Biochemist: How does a binder grip a surface where alanines and a proline offer only small nonpolar footholds, with aspartates and other polar groups close by? That is the problem at this site on the selenocysteine-specific elongation factor from Pseudomonadota.

The target sequence is MRNGPRLHLPGHAATLAPEESALAARLLPLLAAGAFDPPWVRDLARTLEQPEDRVRQLLRKLLRRGEVAQVVKDLFYHRDQMASLAALAGDLAARPEGLNAAAFRDATGLGRKRAIQILEFFDRVGYTRRLRDTHVLRNESAYGGARQAQ

The starting minibinder, 80 residues long, is SSAARARRQIRRFQRRFGRMVIAAESLGAQRRVVRRSRRRFRRRFRGRPGPSASLIALMYRPARRNFDSALRIIDEAEAQ

Structure prediction before any mutation:
Amino acid sequence: MRNGPRLHLPGHAATLAPEESALAARLLPLLAAGAFDPPWVRDLARTLEQPEDRVRQLLRKLLRRGEVAQVVKDLFYHRDQMASLAALAGDLAARPEGLNAAAFRDATGLGRKRAIQILEFFDRVGYTRRLRDTHVLRNESAYGGARQAQ
Amino acid sequence: SSAARARRQIRRFQRRFGRMVIAAESLGAQRRVVRRSRRRFRRRFRGRPGPSASLIALMYRPARRNFDSALRIIDEAEAQ
């Protein structure tokens, strides 16, 4: 790997067994099509006709592979949709009003609780930091953050 | 307010879309749901004037990107 392997070691990537790869191929489109409001593990498990624990195990492997981001227990976003949320958050952070829960809720069409959960996720992964009632971008990208600023 | 109304319209659309994707039983069915929903989103929200036009314009490009991304991911899953 030419870009340095410290974030992801060869062979350390959670290798998916054929059965897991087949399940991931069905699961990832469901997350992506959910956009900013993806299905919960319970809903994924019901649709995929799999035990919830198996879906959680697969999602943990996908998380280690960088293909999904976990916002709260049993709620995962596809990497591409999280990138879209991060870009939107960045746009709002550049505005005079700043990035706050109300602005993010309004721009995403989500409920206030979910908007806050996503903003707190951005704080946890180092994409933003909390400043009173707003969030401001940090200088470096974090795992799960999707800015093109690299 | 008009911003609140626009937000409720878009959230209702998103929830309906999400339920339709969850109900789809194959990658082909998912692709059809995403394409139909993208077409309906364009028809309902693109270029629509009115008191909520600025909020809709703000949300339109990211929503369009999400539909296109989902189609790419479905195509990648089928090519596997």

Structural biologist: Every structure here is computed, and every verdict on binding is a prediction from a modelled interface, not a measurement. Initially, the binder's third helix lies across target residues including P29, A32, F36 and D80, while its first helix reaches target A33 and D106. Each round makes replacements in the current lead, the best binder so far.

Biochemist: Would you expect N66T to destabilise the complex?

Structural biologist: Yes, it is predicted to be greatly destabilised. Binder N66, in helix 3, rests against target A35 and F36 and hydrogen-bonds to target S84. Threonine is shorter and branches near the backbone, so it may miss that bond in this setting, but the variant cannot be placed reliably. The starting design stays.

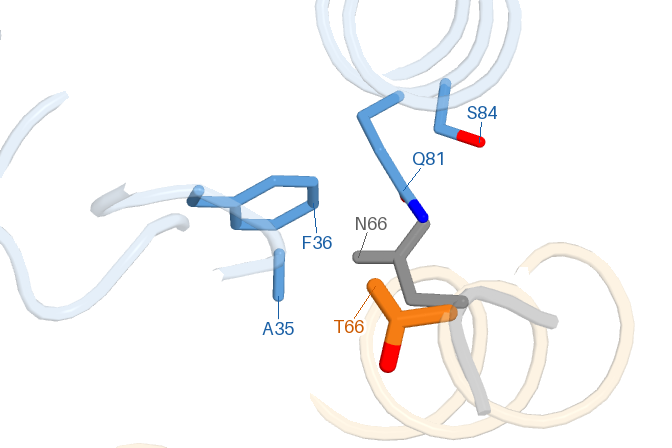
N66T near target A35, F36, Q81 and S84, with the old side chain gray, the new one orange and target residues blue. Only one of the repeated predictions is pictured each time, with dashes for its possible hydrogen bonds; only those that persist from model to model count as bonds in the text.

Biochemist: Which direction does binding move with I73V?

Structural biologist: Upward, in the prediction. Binder I73, in helix 3, sits against target L28, P29, A32, H78 and D80. Valine keeps all but D80, which binder S69 now leans on. The smaller side chain plausibly fits the nonpolar patch without crowding the carboxylate. This becomes the current lead.

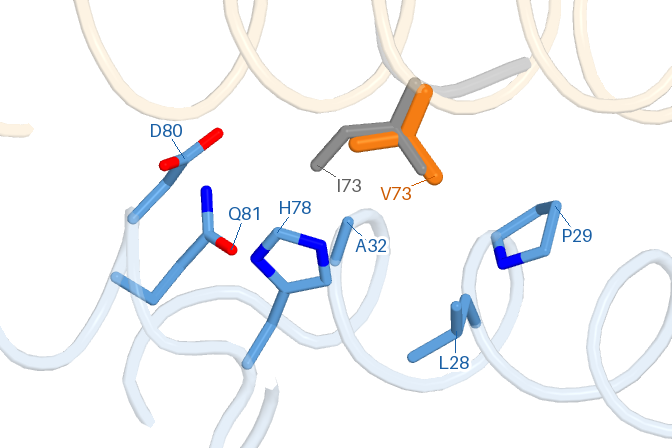
I73V among target L28, P29, A32, H78, D80 and Q81.

Biochemist: Weaker or stronger: the binder with S37F, L55E and A70S?

Structural biologist: Predicted to be much weaker, with no dependable pose. Binder S37, in helix 2, has no lasting target contact. In helix 3, L55 touches target D106, and A70 touches target A32 and A33. A glutamate beside that aspartate could be repelled, though the effects cannot be separated. None is kept.

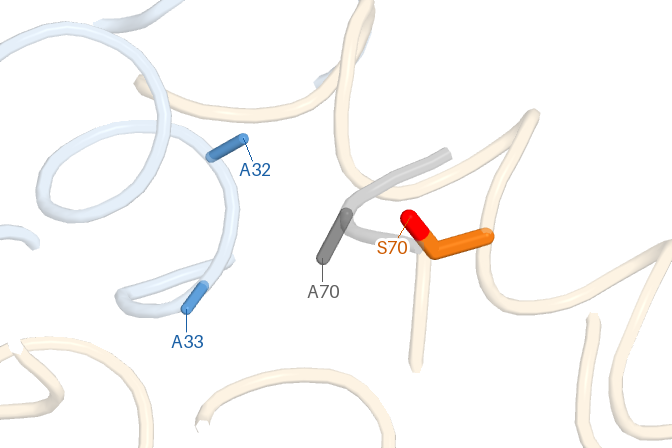
A70S, overlaid on the earlier pose, beside target A32 and A33.

Biochemist: How do G18R, N66T and V73I change affinity for the target?

Structural biologist: They are expected to lower it. Binder R18, in helix 1, gains a salt bridge to target D37 where glycine has no steady contact. However, binder T66 lacks asparagine's hydrogen bond to target S84, and I73 reverses a helpful replacement without reaching anything new. Those costs may outweigh the bridge, and the current lead stands.

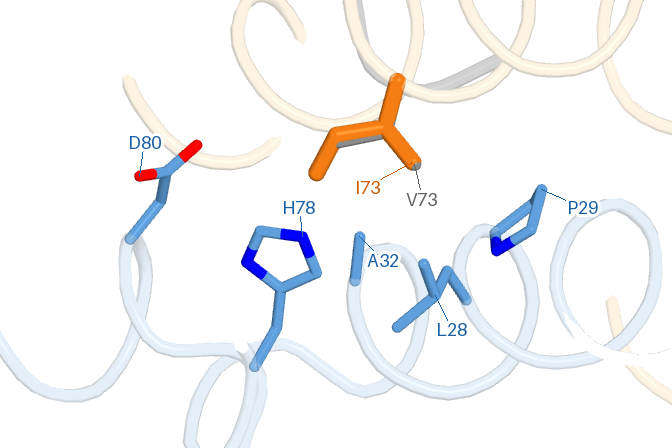
V73I among target L28, P29, A32, H78 and D80.

Biochemist: Would you expect A77W to destabilise the complex?

Structural biologist: Yes, severely, according to the prediction. Binder A77, near the end of helix 3, fits against target A25 and P29. An indole ring probably needs far more room than the methyl it replaces, although no trustworthy pose shows a clash. Alanine stays.

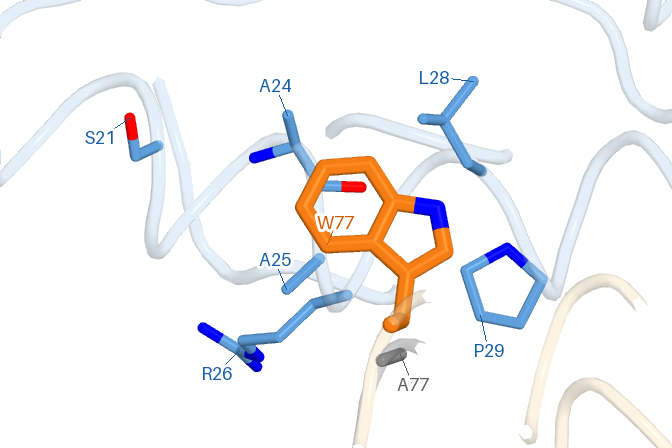
A77W, overlaid on the earlier pose, near target A24, A25, L28 and P29.

Biochemist: Which direction does binding move with L55F, A70E and V73I?

Structural biologist: Sharply downward in the model, leaving the binder's placement uncertain. I suspect A70E, which pushes a long, charged side chain toward target A32 and A33. But the ring replacing leucine beside target D106, or the restored isoleucine, could contribute. All are dropped.

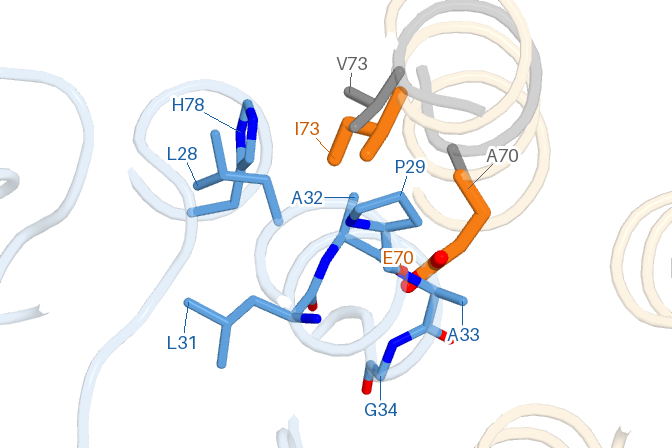
V73I and A70E, overlaid on the earlier pose, near target L28, P29, A32, A33 and H78.

Biochemist: Weaker or stronger: the binder with R65S?

Structural biologist: Weaker, by prediction, so it is not adopted. Binder R65, in helix 3, only grazes target S84 and A87, and serine grazes just S84. The cost may be indirect: binder N66 loses its hydrogen bond to target S84, and binder M59 loses touch with target T108.

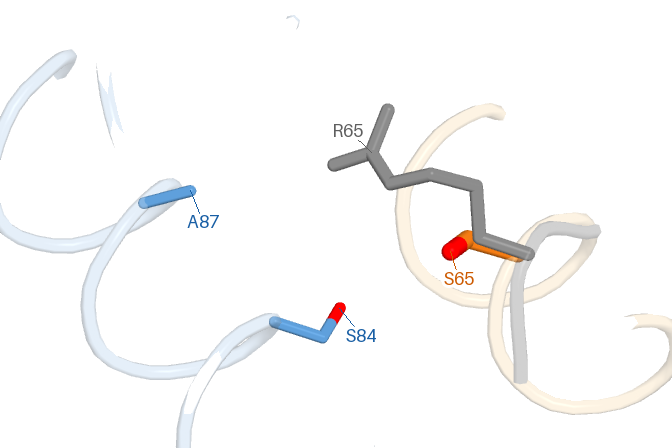
R65S beside target S84 and A87.

Biochemist: How do G18R, R65S and A70S change affinity?

Structural biologist: They are predicted to raise it. Unlike glycine, binder R18 lies against target G34 and engages target D37 through a salt bridge and a hydrogen bond to its backbone. Binder S70 trades alanine's packing for a hydrogen bond to the backbone of target A32. These polar links may outweigh the cost of R65S, though neither is isolated. All three enter the current lead.

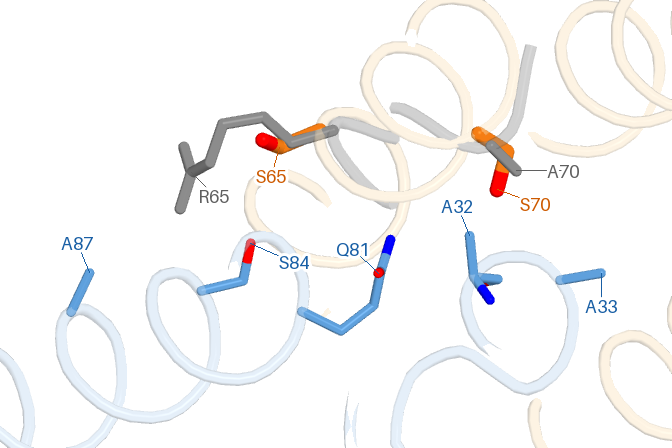
A70S and R65S near target A32, A33, Q81, S84 and A87.

Biochemist: Would you expect V33F, R61K and I74A to destabilise the complex?

Structural biologist: Yes, a large loss is predicted, and no reliable pose emerges. Binder V33 and R61 have no steady target partners, whereas I74, in helix 3, covers target P29. Trimming it to alanine may sacrifice that nonpolar contact, but the other replacements could matter too. None carries forward.

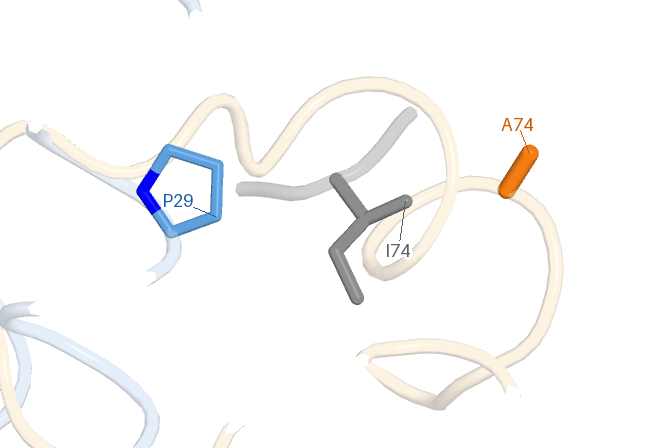
I74A, overlaid on the earlier pose, beside target P29.

Biochemist: Which direction does binding move with R18Q, R46L and N66T?

Structural biologist: Far downward, as modelled, so the current lead holds. Binder Q18 loses the links to target D37, and loop position 46 has no steady contact either way. Binder T66 leaves target A35 and F36 for A33 and Q81, while binder L58 and M59 come off target A107. That suggests helix 3 sits less well.

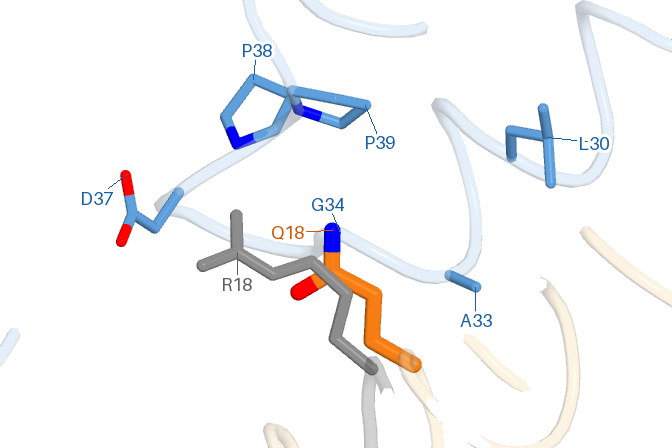
R18Q near target L30, A33, G34 and D37.

Biochemist: Weaker or stronger: the binder with R18Q alone?

Structural biologist: Neither; predicted binding is about the same. Glutamine gives up target D37 but rests on target A33 and G34, and binder R61 gains a salt bridge to target D91. The D37 bridge thus seems dispensable, and the previous round's loss probably involves R46L, N66T or the combination. Arginine stays.

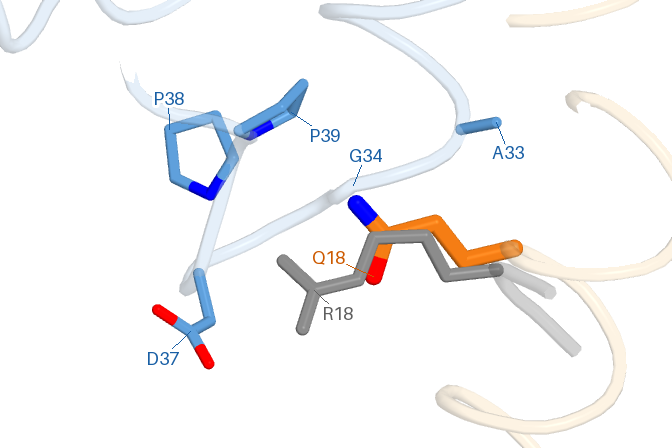
R18Q near target A33, G34, D37, P38 and P39.

Biochemist: How do R11D, V21I and L55F change affinity?

Structural biologist: They are expected to lower it greatly. In helix 1, R11D removes a hydrogen bond to the backbone of target G109, while V21I keeps the contact with target A33. Binder F55 only brushes target D106, where leucine packs, and binder R7 loses its salt bridge to that aspartate. A loosened grip around there could explain the result. The set is discarded.

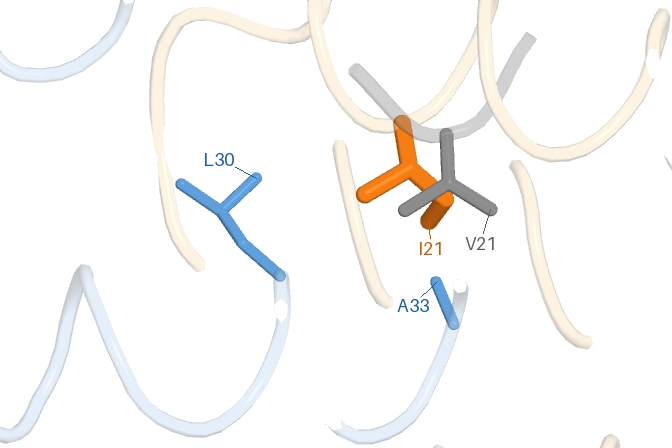
V21I beside target L30 and A33.

Biochemist: Would you expect S70Y to destabilise the complex?

Structural biologist: Yes, the predicted loss is large. Binder S70 is close enough to hydrogen-bond to the backbone of target A32, a spacing that probably admits alanine or serine but excludes a phenol ring. The variant has no settled pose, and serine remains.

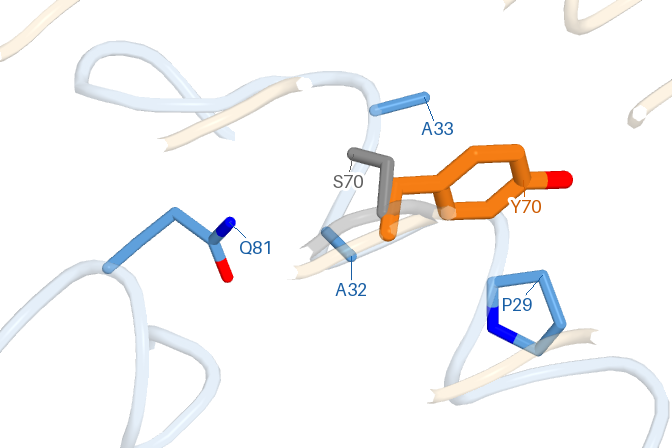
S70Y, overlaid on the earlier pose, near target P29, A32, A33 and Q81.

Biochemist: Which direction does binding move with S69L?

Structural biologist: Steeply downward, by prediction. Binder S69, in helix 3, touches target D80 and hydrogen-bonds to target Q81. Leucine removes the hydroxyl and adds greasy bulk beside polar groups, a likely mismatch, though its own contacts are uncertain. Serine is retained.

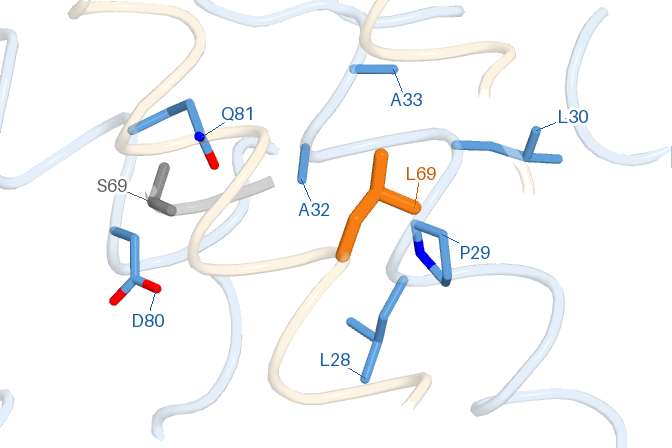
S69L, overlaid on the earlier pose, near target A32, D80 and Q81.

Biochemist: Weaker or stronger: the binder with R11W, F17L and Q30K?

Structural biologist: Much weaker in the model, so none is kept. Binder R11 bonds to the backbone of target G109, F17 covers target A33, and Q30, in helix 2, skims target P29 and L30. Losing arginine's reach or phenylalanine's broad face could loosen helix 1, but without a credible pose the cause stays open.

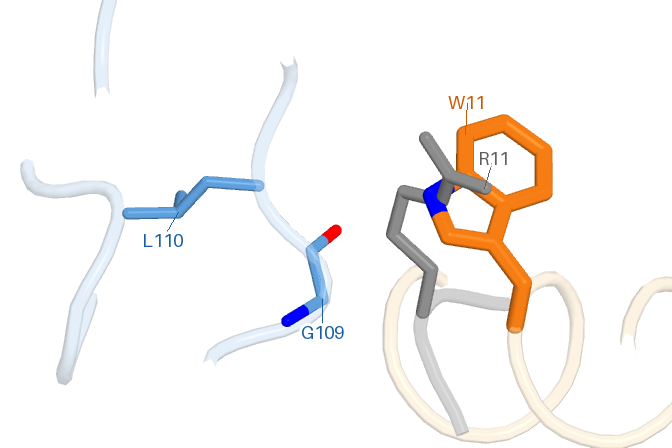
R11W, overlaid on the earlier pose, beside target G109 and L110.

Biochemist: How do L55M, P62A and N66T change affinity?

Structural biologist: They are predicted to raise it. Flexible methionine at binder position 55 reaches target L92 and A107, more natural nonpolar partners than leucine's D106. Binder A62 keeps proline's contacts with target F36 and L88 and may make helix 3 more regular. Binder T66 keeps target A35 and F36 and adds a backbone hydrogen bond with target Q81. Since N66T hurts in the starting design, its effect seems to depend on its neighbours. All three join the current lead, with no way to divide the credit.

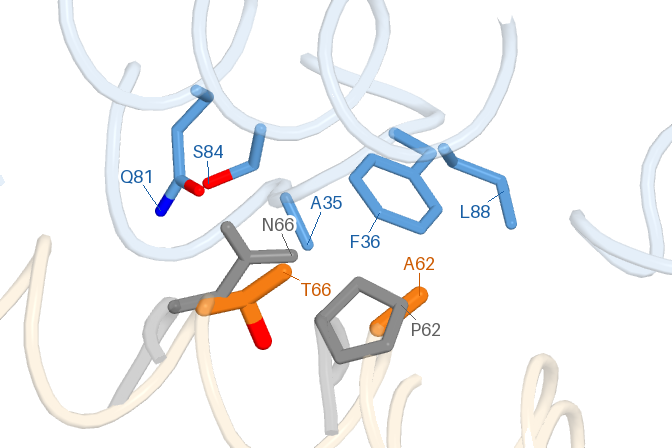
N66T and P62A near target A35, F36, Q81, S84 and L88.

Biochemist: Would you expect R18A, V33Y and T66A to destabilise the complex?

Structural biologist: Yes, greatly, and the predicted pose changes. Binder position 18 moves from target G34 to L30, and position 66 abandons target A35, F36 and Q81 for H78. Binder position 33, in helix 2, still has no steady partner. Shortening two contacting side chains may let the binder slip. The current lead is unchanged.

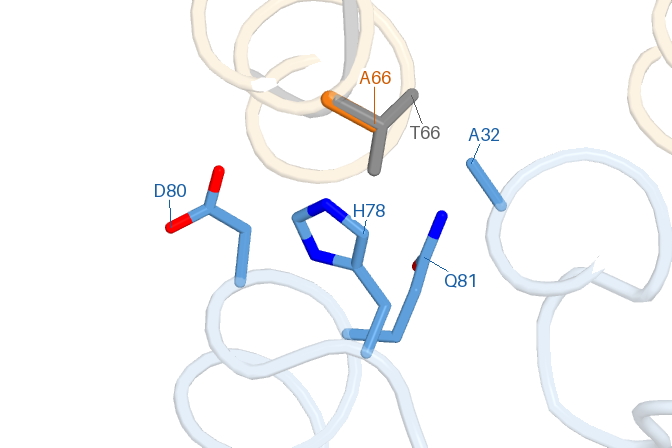
T66A, with the old binder overlaid on the new pose, near target A32, H78, D80 and Q81.

Biochemist: Which design comes out best overall?

Structural biologist: The one carrying G18R, L55M, P62A, R65S, N66T, A70S and I73V. Its predicted binding is far better than the starting design's, and its interface is modelled with confidence.

Its sequence is SSAARARRQIRRFQRRFRRMVIAAESLGAQRRVVRRSRRRFRRRFRGRPGPSASMIALMYRAARSTFDSSLRVIDEAEAQ

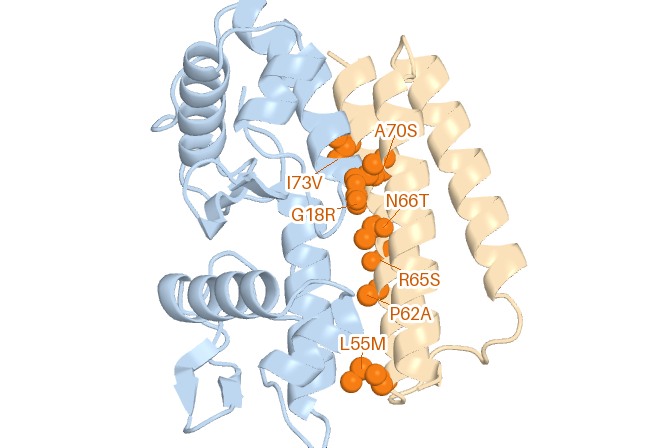
The whole final complex, with the target pale blue, the binder pale orange and side chains that differ from the start as orange spheres.

Biochemist: So what does this target want from a binder?

Structural biologist: The predictions favor a closely fitting helix 3 with compact side chains: valine at 73 against target L28, P29, A32 and H78, alanine at 77 against target A25, serine at 69 beside target D80, and serine at 70 bonded to the backbone of target A32. Binder I74 covers target P29. As a group, binder M55, A62 and T66 suit the largely nonpolar stretch around target L92, L88 and F36. From helix 1, R7 pairs with target D106, R11 bonds to the backbone of target G109, and F17 covers target A33, though none is assessed alone; position 18 accepts arginine or glutamine.

The predictions disfavor bulk at binder positions 69, 70 and 77 and, less certainly, acidic side chains at 11, 55 and 70 or trimming 66 and 74 to alanine. Position 66 is best chosen together with its neighbours.